The target was a NadR/Ttd14 AAA domain-containing protein from Verrucomicrobiae, possibly just one domain of it. Its site was a mostly helical surface where tyrosines and leucines lay among charged side chains. The binder was a 72-residue minibinder that faced it with its second and third helices. All structures and binding outcomes here were computed predictions, and none came from an assay.

Target sequence: MVVMAAHDEGGDGMRRIVITGPESSGKTTLTLALAERFRLRYALEYARLYLEKYGPQYDCDLVHEIARGHLLYQQEQVPSTTSLALYDTDLQNYLVWCEVAFSRCEPWLRESAAAEQDHVYLVCTPDLPWEFDPLREARDDRGELFEKHLAAVRETGRDYQVISGNGPERLKLAAEAVMKFS

Starting binder: SELVRVMAELAPRMPPEFRTFAQTHVKVGAERGGLSRSTKQLFLSMAEQELGDNPENRPLIERLRREIEARQ

Structure prediction before any mutation:
């Protein structure tokens, strides 16, 4: 019998397929669709719902405290015995957030993101045509944010695949990627 | 601290979809010896919106508000 050597001996035997990308790129919808299709445990983006509904203006301390909560939330939502899980974002999201909003991040965030075990990425493009609004500039900003998310993922050296398109074609591409990374 | 204790009493009362967030930040606050002003304000806003209609929660929410204001 050939024993496959783990590349990360500190790992817990769980692979995490992380859905990431800029805001309004359909990450949550895709996470839920994949979880239903493959019957996987998942953790949704921890603080987005709360901040959109209750939040004051962001500052650096709040974002870092949310990042700490994000790790605890993932542990609660996905039992440690799970072998494959879906995450709606991970700490790379907070690194991008801190860079964009504050031009800095604390060393513990950078160290914690580097220590994350067995994350592979589906990086969503902002090409979902939800509600066309020619007066909005969100698409241009989302393109720049997409590049920042992709760069952050590439910097990790971890496996990833870009997920483009919309509707059934997008889900099919993402499902194939899940099967590839499984 | 009294702030963290009041938060710890409020967190389990949250609706399920917000309870984990609330309990997580009680833990963060206990481990770090405090929370930022922005995090405390977020927690208060959440408590007021989700729990404020129930009179049983009003004394704790008001105590939370006072603890946040006292640390200004």
């Amino acid at each position: 019998m050939v024993v496959m050597a783990a590349h990360d001996e500190g790992g817990d035997g769980m692979r995490r397929i992380v859905i990431t990308g800029p805001e309004s790129s359909g990450k949550t919808t895709l996470t839920l669709a994949l979880a239903e299709r493959f019957r996987l445990r998942y953790a949704l983006e921890y603080a987005r719902l709360y901040l959109e509904k209750y939040g004051p203006q962001y500052d650096c301390d709040l974002v870092h405290e949310i990042a700490r909560g994000h790790l605890l939330y993932q542990q609660e939502q996905v039992p440690s015995t799970t072998s494959l899980a879906l995450y709606d974002t991970d700490l790379q999201n907070y690194l991008v957030w801190c860079e964009v909003a504050f031009s800095r991040c604390e060393p513990w965030l950078r160290e914690s993101a580097a220590a994350e075990q067995d994350h592979v990425y589906l990086v969503c493009t902002p090409d979902l045509p939800w509600e066309f609004d020619p007066l909005r500039e969100a698409r241009d900003d989302r393109g720049e944010l997409f590049e920042k998310h992709l760069a952050a993922v590439r910097e990790t050296g971890r496996d990833y695949q870009v997920i483009s398109g919309n509707g059934p074609e997008r889900l099919k591409l993402a499902a194939e990627a899940v099967m590839k990374f499984s | 601290s009294e702030l963290v204790r009041v938060m710890a009493e409020l967190a389990p009362r949250m609706p399920p979809e917000f309870r984990t967030f609330a309990q997580t930040h009680v833990k963060v606050g206990a481990e770090r010896g405090g929370l930022s002003r922005s995090t405390k304000q977020l927690f208060l806003s959440m408590a007021e919106q989700e729990l404020g209609d129930n009179p049983e929660n009003r004394p704790l929410i008001e105590r939370l508000r006072r603890e946040i204001e006292a640390r200004q």

Each candidate was made from the best design so far, the template, and compared with it.

We begin with two swaps, L35K and S38R. The binder's L35, in a loop, only grazed the target's E65, while S38, in helix 3, hydrogen-bonded to D59 and rested on L62. This candidate was predicted to bind far worse and had no reliable bound structure. Positive charge might seem suited to those acidic neighbours, but arginine may have been too large for the serine's place. The two swaps could not be judged separately.

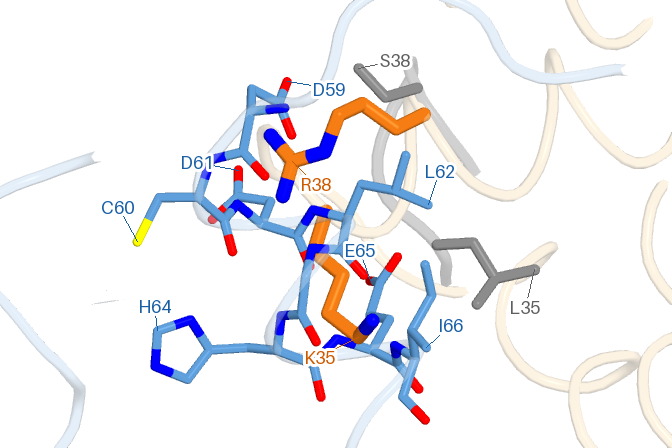
S38R and L35K overlaid on the template's pose near target D59, L62 and E65, with old side chains gray, new ones orange and target residues blue. Throughout, dashed lines are the polar contacts of just the one model drawn; the text follows the consensus of the predictions, so the two can differ.

E50K reversed a charge in helix 3, where the glutamate formed a salt bridge with the target's K53 and both hydrogen-bonded to and packed against Y54. Predicted binding became far worse, with no trustworthy pose. The likely reason was that attraction to K53 had turned into repulsion.

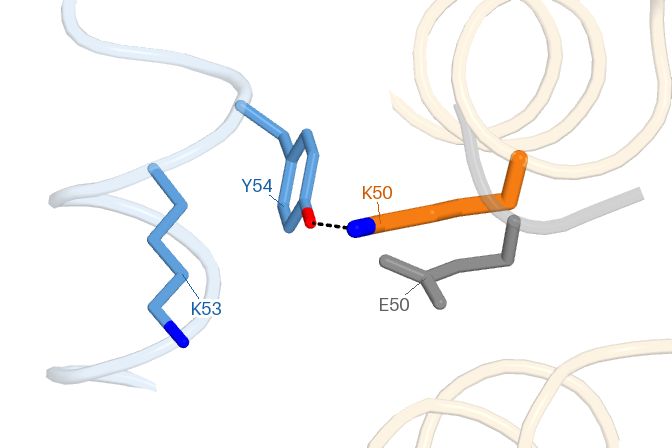
E50K beside target K53 and Y54.

Next door, Q49M replaced a glutamine that lay against the target's Y54. The prediction hardly moved, and the template stayed. Methionine leaned on the same ring, suggesting that this contact did not need a polar tip.

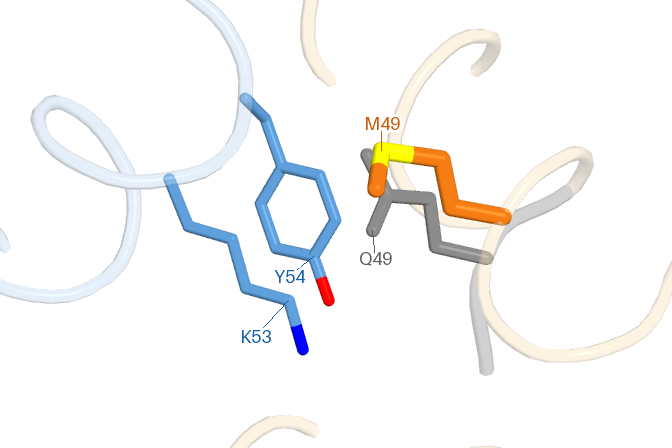
Q49M with target K53 and Y54.

The next candidate combined F21R, L35W, S38N and Q49R. In helix 2, F21 packed against the target's Y46, A47 and Y50; L35 brushed E65, S38 touched D59 and L62, and Q49 met Y54. It was predicted to bind far worse, and could not be placed with confidence. Putting a charge into the tyrosine patch was a plausible cost, though any of the swaps could have contributed.

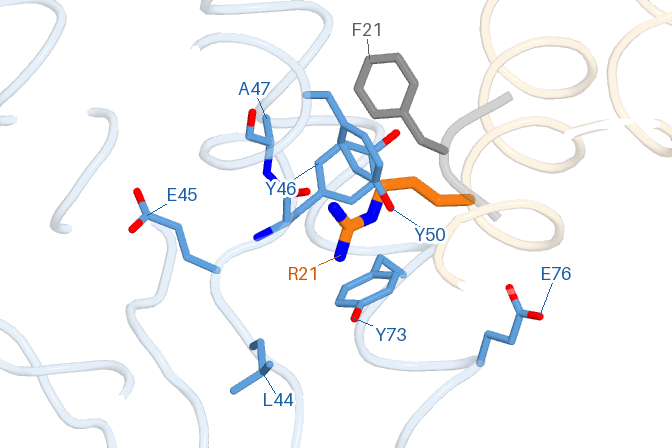
F21R superposed on the template's pose, near target Y46, A47 and Y50.

T24H and T39K changed two threonines. T24, in helix 2, sat against the target's Y46, G69 and L72, while T39, in helix 3, touched L62 and hydrogen-bonded to E65. The pair was expected to bind far worse, and no dependable complex emerged. A rigid ring or a long lysine may have fitted poorly where a short side chain had been.

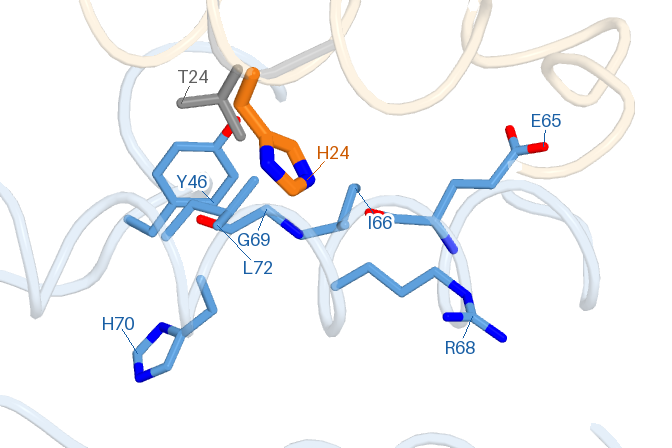
T24H laid over the template's pose, among target Y46, G69 and L72.

Then came V28E, T39N, M46W and E50V together. The binder's V28 rested on R68, T39 met L62 and E65, M46 lay on Y54, and E50 engaged K53 and Y54. The prediction was for far worse binding, without a convincing pose. Valine could not keep the salt bridge to K53, but that was only one possible cause.

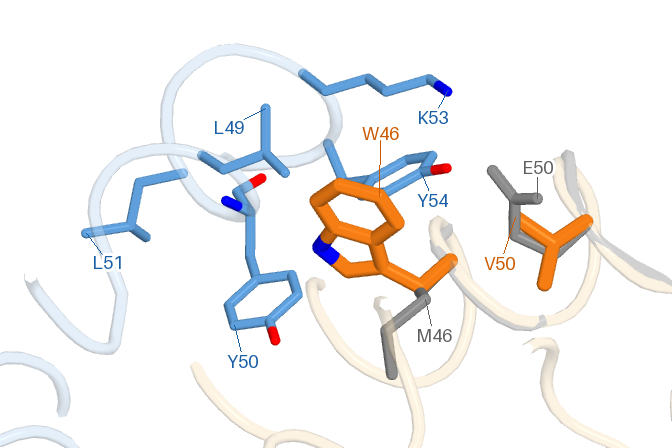
M46W and E50V overlaid on the template's pose, beside target Y50, K53 and Y54.

T20Q lengthened a helix 2 residue that packed against the target's Y73. This candidate was predicted to bind better and became the template. Glutamine kept the Y73 contact and added a hydrogen bond to E76, probably because its amide reached farther than threonine's hydroxyl.

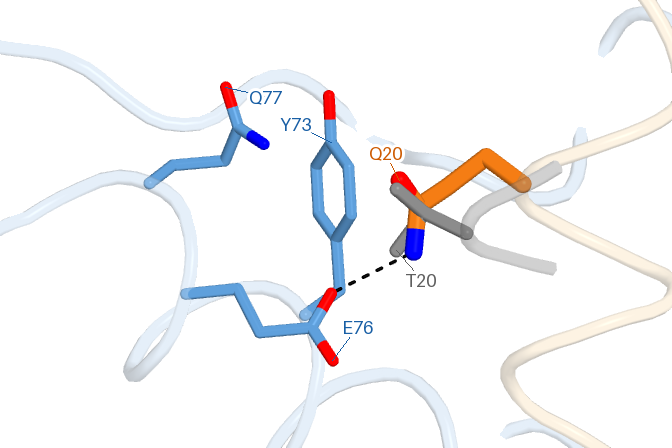
T20Q with target Y73, E76 and Q77.

One helical turn along, T24I replaced a threonine that now touched the target's Y46 and G69. Predicted binding was better, and the swap was carried forward. Isoleucine held both contacts and also reached L72 and Y73. Glycine leaves a hollow on a helix surface, and a branched, nonpolar side chain seemed to fill this one well.

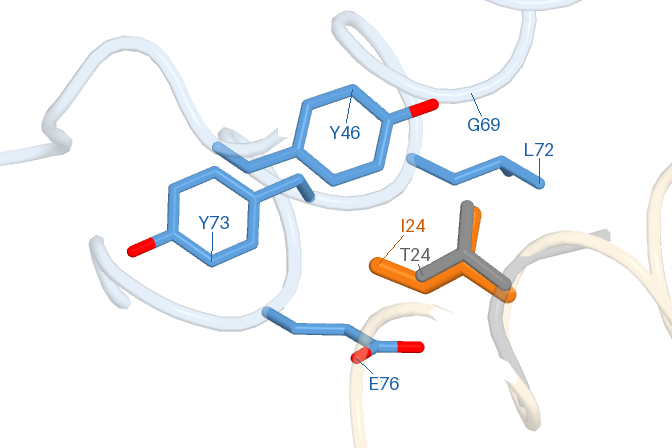
T24I among target Y46, G69, L72 and Y73.

K27R exchanged positive residues in helix 2, where the lysine formed a salt bridge with the target's E76. The candidate was predicted to bind about as well as the template and was not kept. Arginine preserved the bridge and added packing on L72, apparently to little benefit.

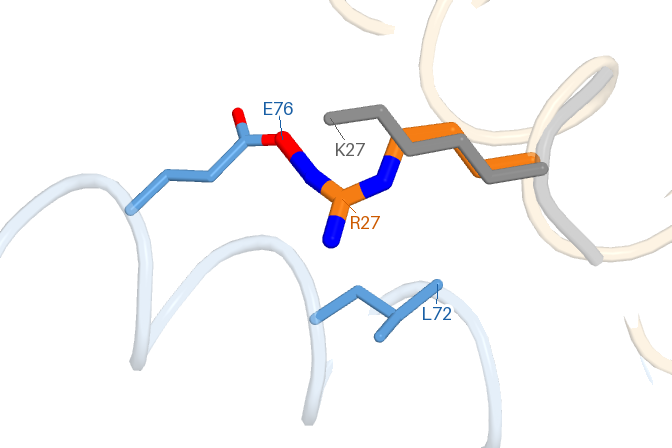
K27R beside target L72 and E76.

Another candidate carried V4L, F21L, R32K and K40Q. V4, in helix 1, and K40, in helix 3, had no lasting target contacts. F21 lay on Y46, A47 and Y50, and R32, in helix 2, formed a salt bridge with E65 while pressing against the like-charged R68. The set was predicted to bind better and became the template.

L21 kept both tyrosines but lost A47. K32 kept the salt bridge, remained against R68 and also packed on E65, while L4 and Q40 still made no steady contact. Nearby, the binder's H25 traded packing on Y46 for packing and a hydrogen bond with Y50, and V28 gained contact with E65. The smaller leucine may have let helix 2 settle differently, but no single swap could take the credit.

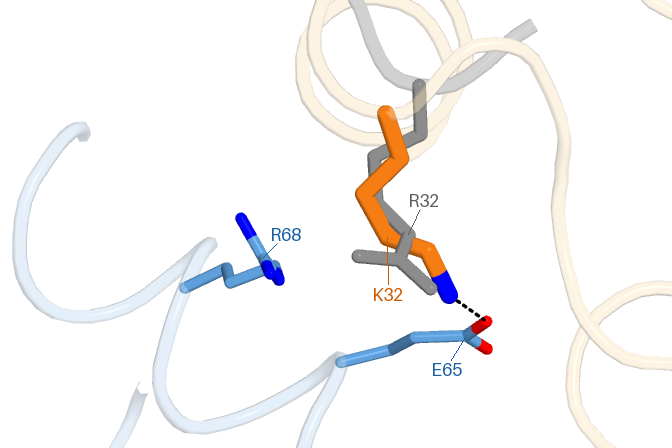
R32K with target E65 and R68.

L21I, I24T, K32H and S36W followed. L21 touched the target's Y46 and Y50, I24 sat among Y46, G69, L72 and Y73, and K32 met E65 and R68. The loop residue S36 rested on D61 and hydrogen-bonded to E65 through both backbone and side chain. Binding was predicted to be far worse, with no credible pose. I24T undid an earlier gain, and tryptophan lacked serine's hydroxyl and may have crowded the loop, though their shares were unknown.

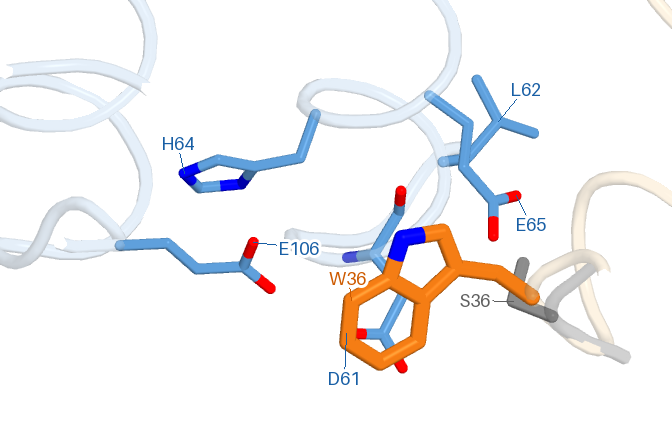
S36W superposed on the template's pose, near target D61, L62 and E65.

K27R was tried on this newer template, where the lysine still paired with the target's E76. Predicted binding was essentially unchanged, so lysine stayed. Arginine again kept the bridge and touched L72, suggesting that either residue could supply the charge.

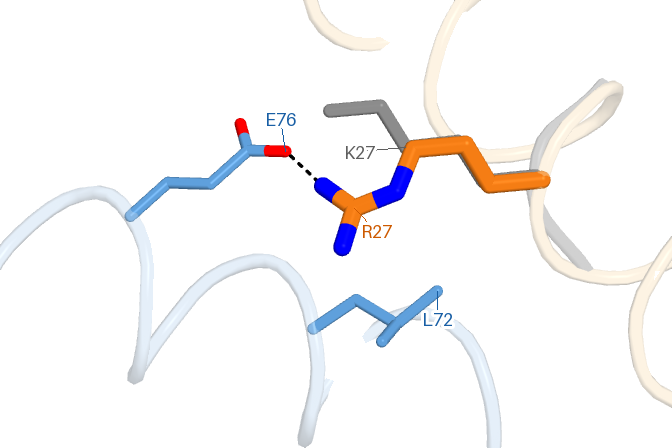
K27R with target L72 and E76.

T39S removed a methyl group from the threonine that hydrogen-bonded to the target's E65. It made no appreciable difference to predicted binding and was set aside. Serine made the same bond, so the methyl seemed dispensable.

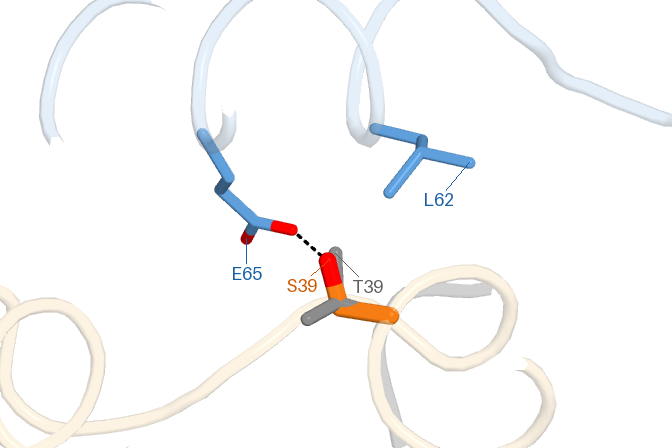
T39S beside target L62 and E65.

T39S was then paired with F18P. T39 still bonded to the target's E65, and F18, early in helix 2, lay against K53 and Y54. This candidate was predicted to bind better, and both swaps entered the template. S39 kept its bond, while P18 scarcely reached Y54. Elsewhere, the binder's K27 exchanged its E76 salt bridge for packing on L72, E31 left L72, and K32's charge moved away from R68.

Since T39S alone had been neutral, the gain pointed to F18P, by itself or in combination. The contacts did not clearly explain it, although proline often suits the start of a helix.

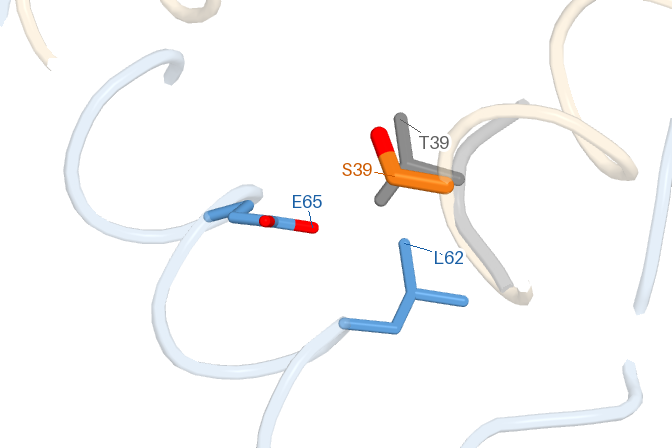
T39S with target L62 and E65.

K27R returned in this setting, with the lysine now resting on the target's L72. The two designs came out level in predicted binding, and the template stood. Arginine simply made the same contact.

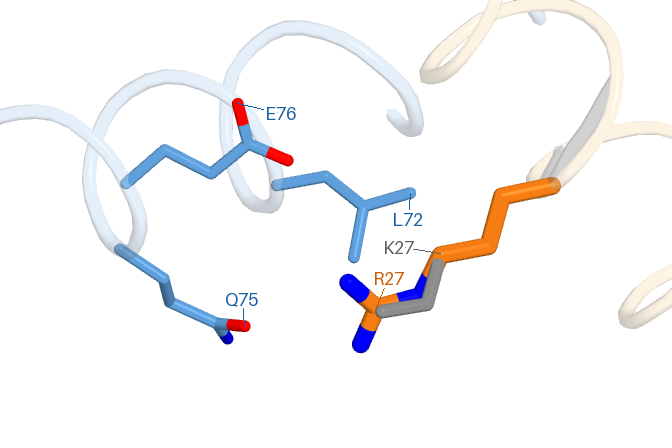
K27R near target L72, Q75 and E76.

S45W replaced a helix 3 serine that hydrogen-bonded to the backbone of the target's Y54. The candidate was predicted to bind much as before and was not adopted. Tryptophan lost the bond and only skimmed Y54, which suggested that the bond mattered little.

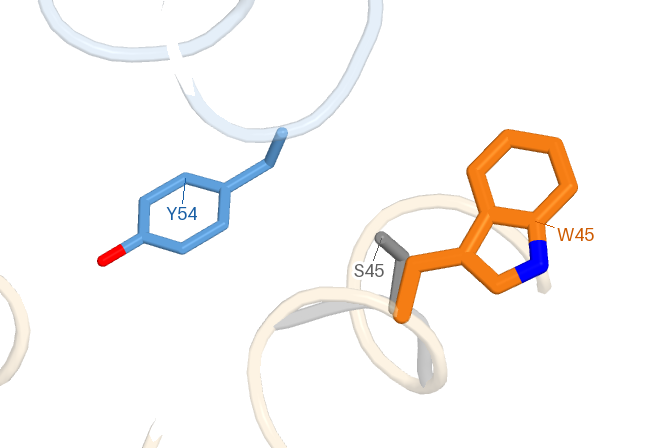
S45W beside target Y54.

The best design overall was therefore the template completed by F18P and T39S, which also carried V4L, T20Q, F21L, T24I, R32K and K40Q. It was predicted to bind far better than the start, with a confidently modelled interface.

Final binder: SELLRVMAELAPRMPPEPRQLAQIHVKVGAEKGGLSRSSQQLFLSMAEQELGDNPENRPLIERLRREIEARQ

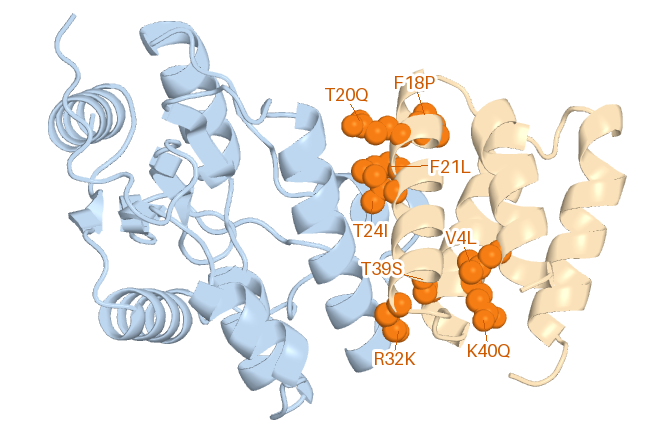
The whole final complex, with the target pale blue, the binder pale orange and side chains that differ from the start as orange spheres.

So what did this target want? On the binder's helix 2, the predictions favored nonpolar side chains of moderate size: I24 over the target's G69 and its neighbours, and L21 against Y46 and Y50. Beside them, Q20 reached E76 and H25 bonded to Y50. Around the target's E65 and D59, they favored keeping small hydroxyl side chains at binder positions 36, 38 and 39, with K32 supplying a positive charge. On helix 3, L42 and M46 covered Y50 and Y54, and an acidic residue at 50 paired with K53.

Binder positions 27, 45 and 49 tolerated the single swaps tried, and 18 did not need an aromatic ring. The clearest thing to avoid was a positive charge at 50. The predictions also argued against larger side chains at 36, 38 and 39, arginine at 21 and histidine at 24, though those were only ever tried alongside other swaps.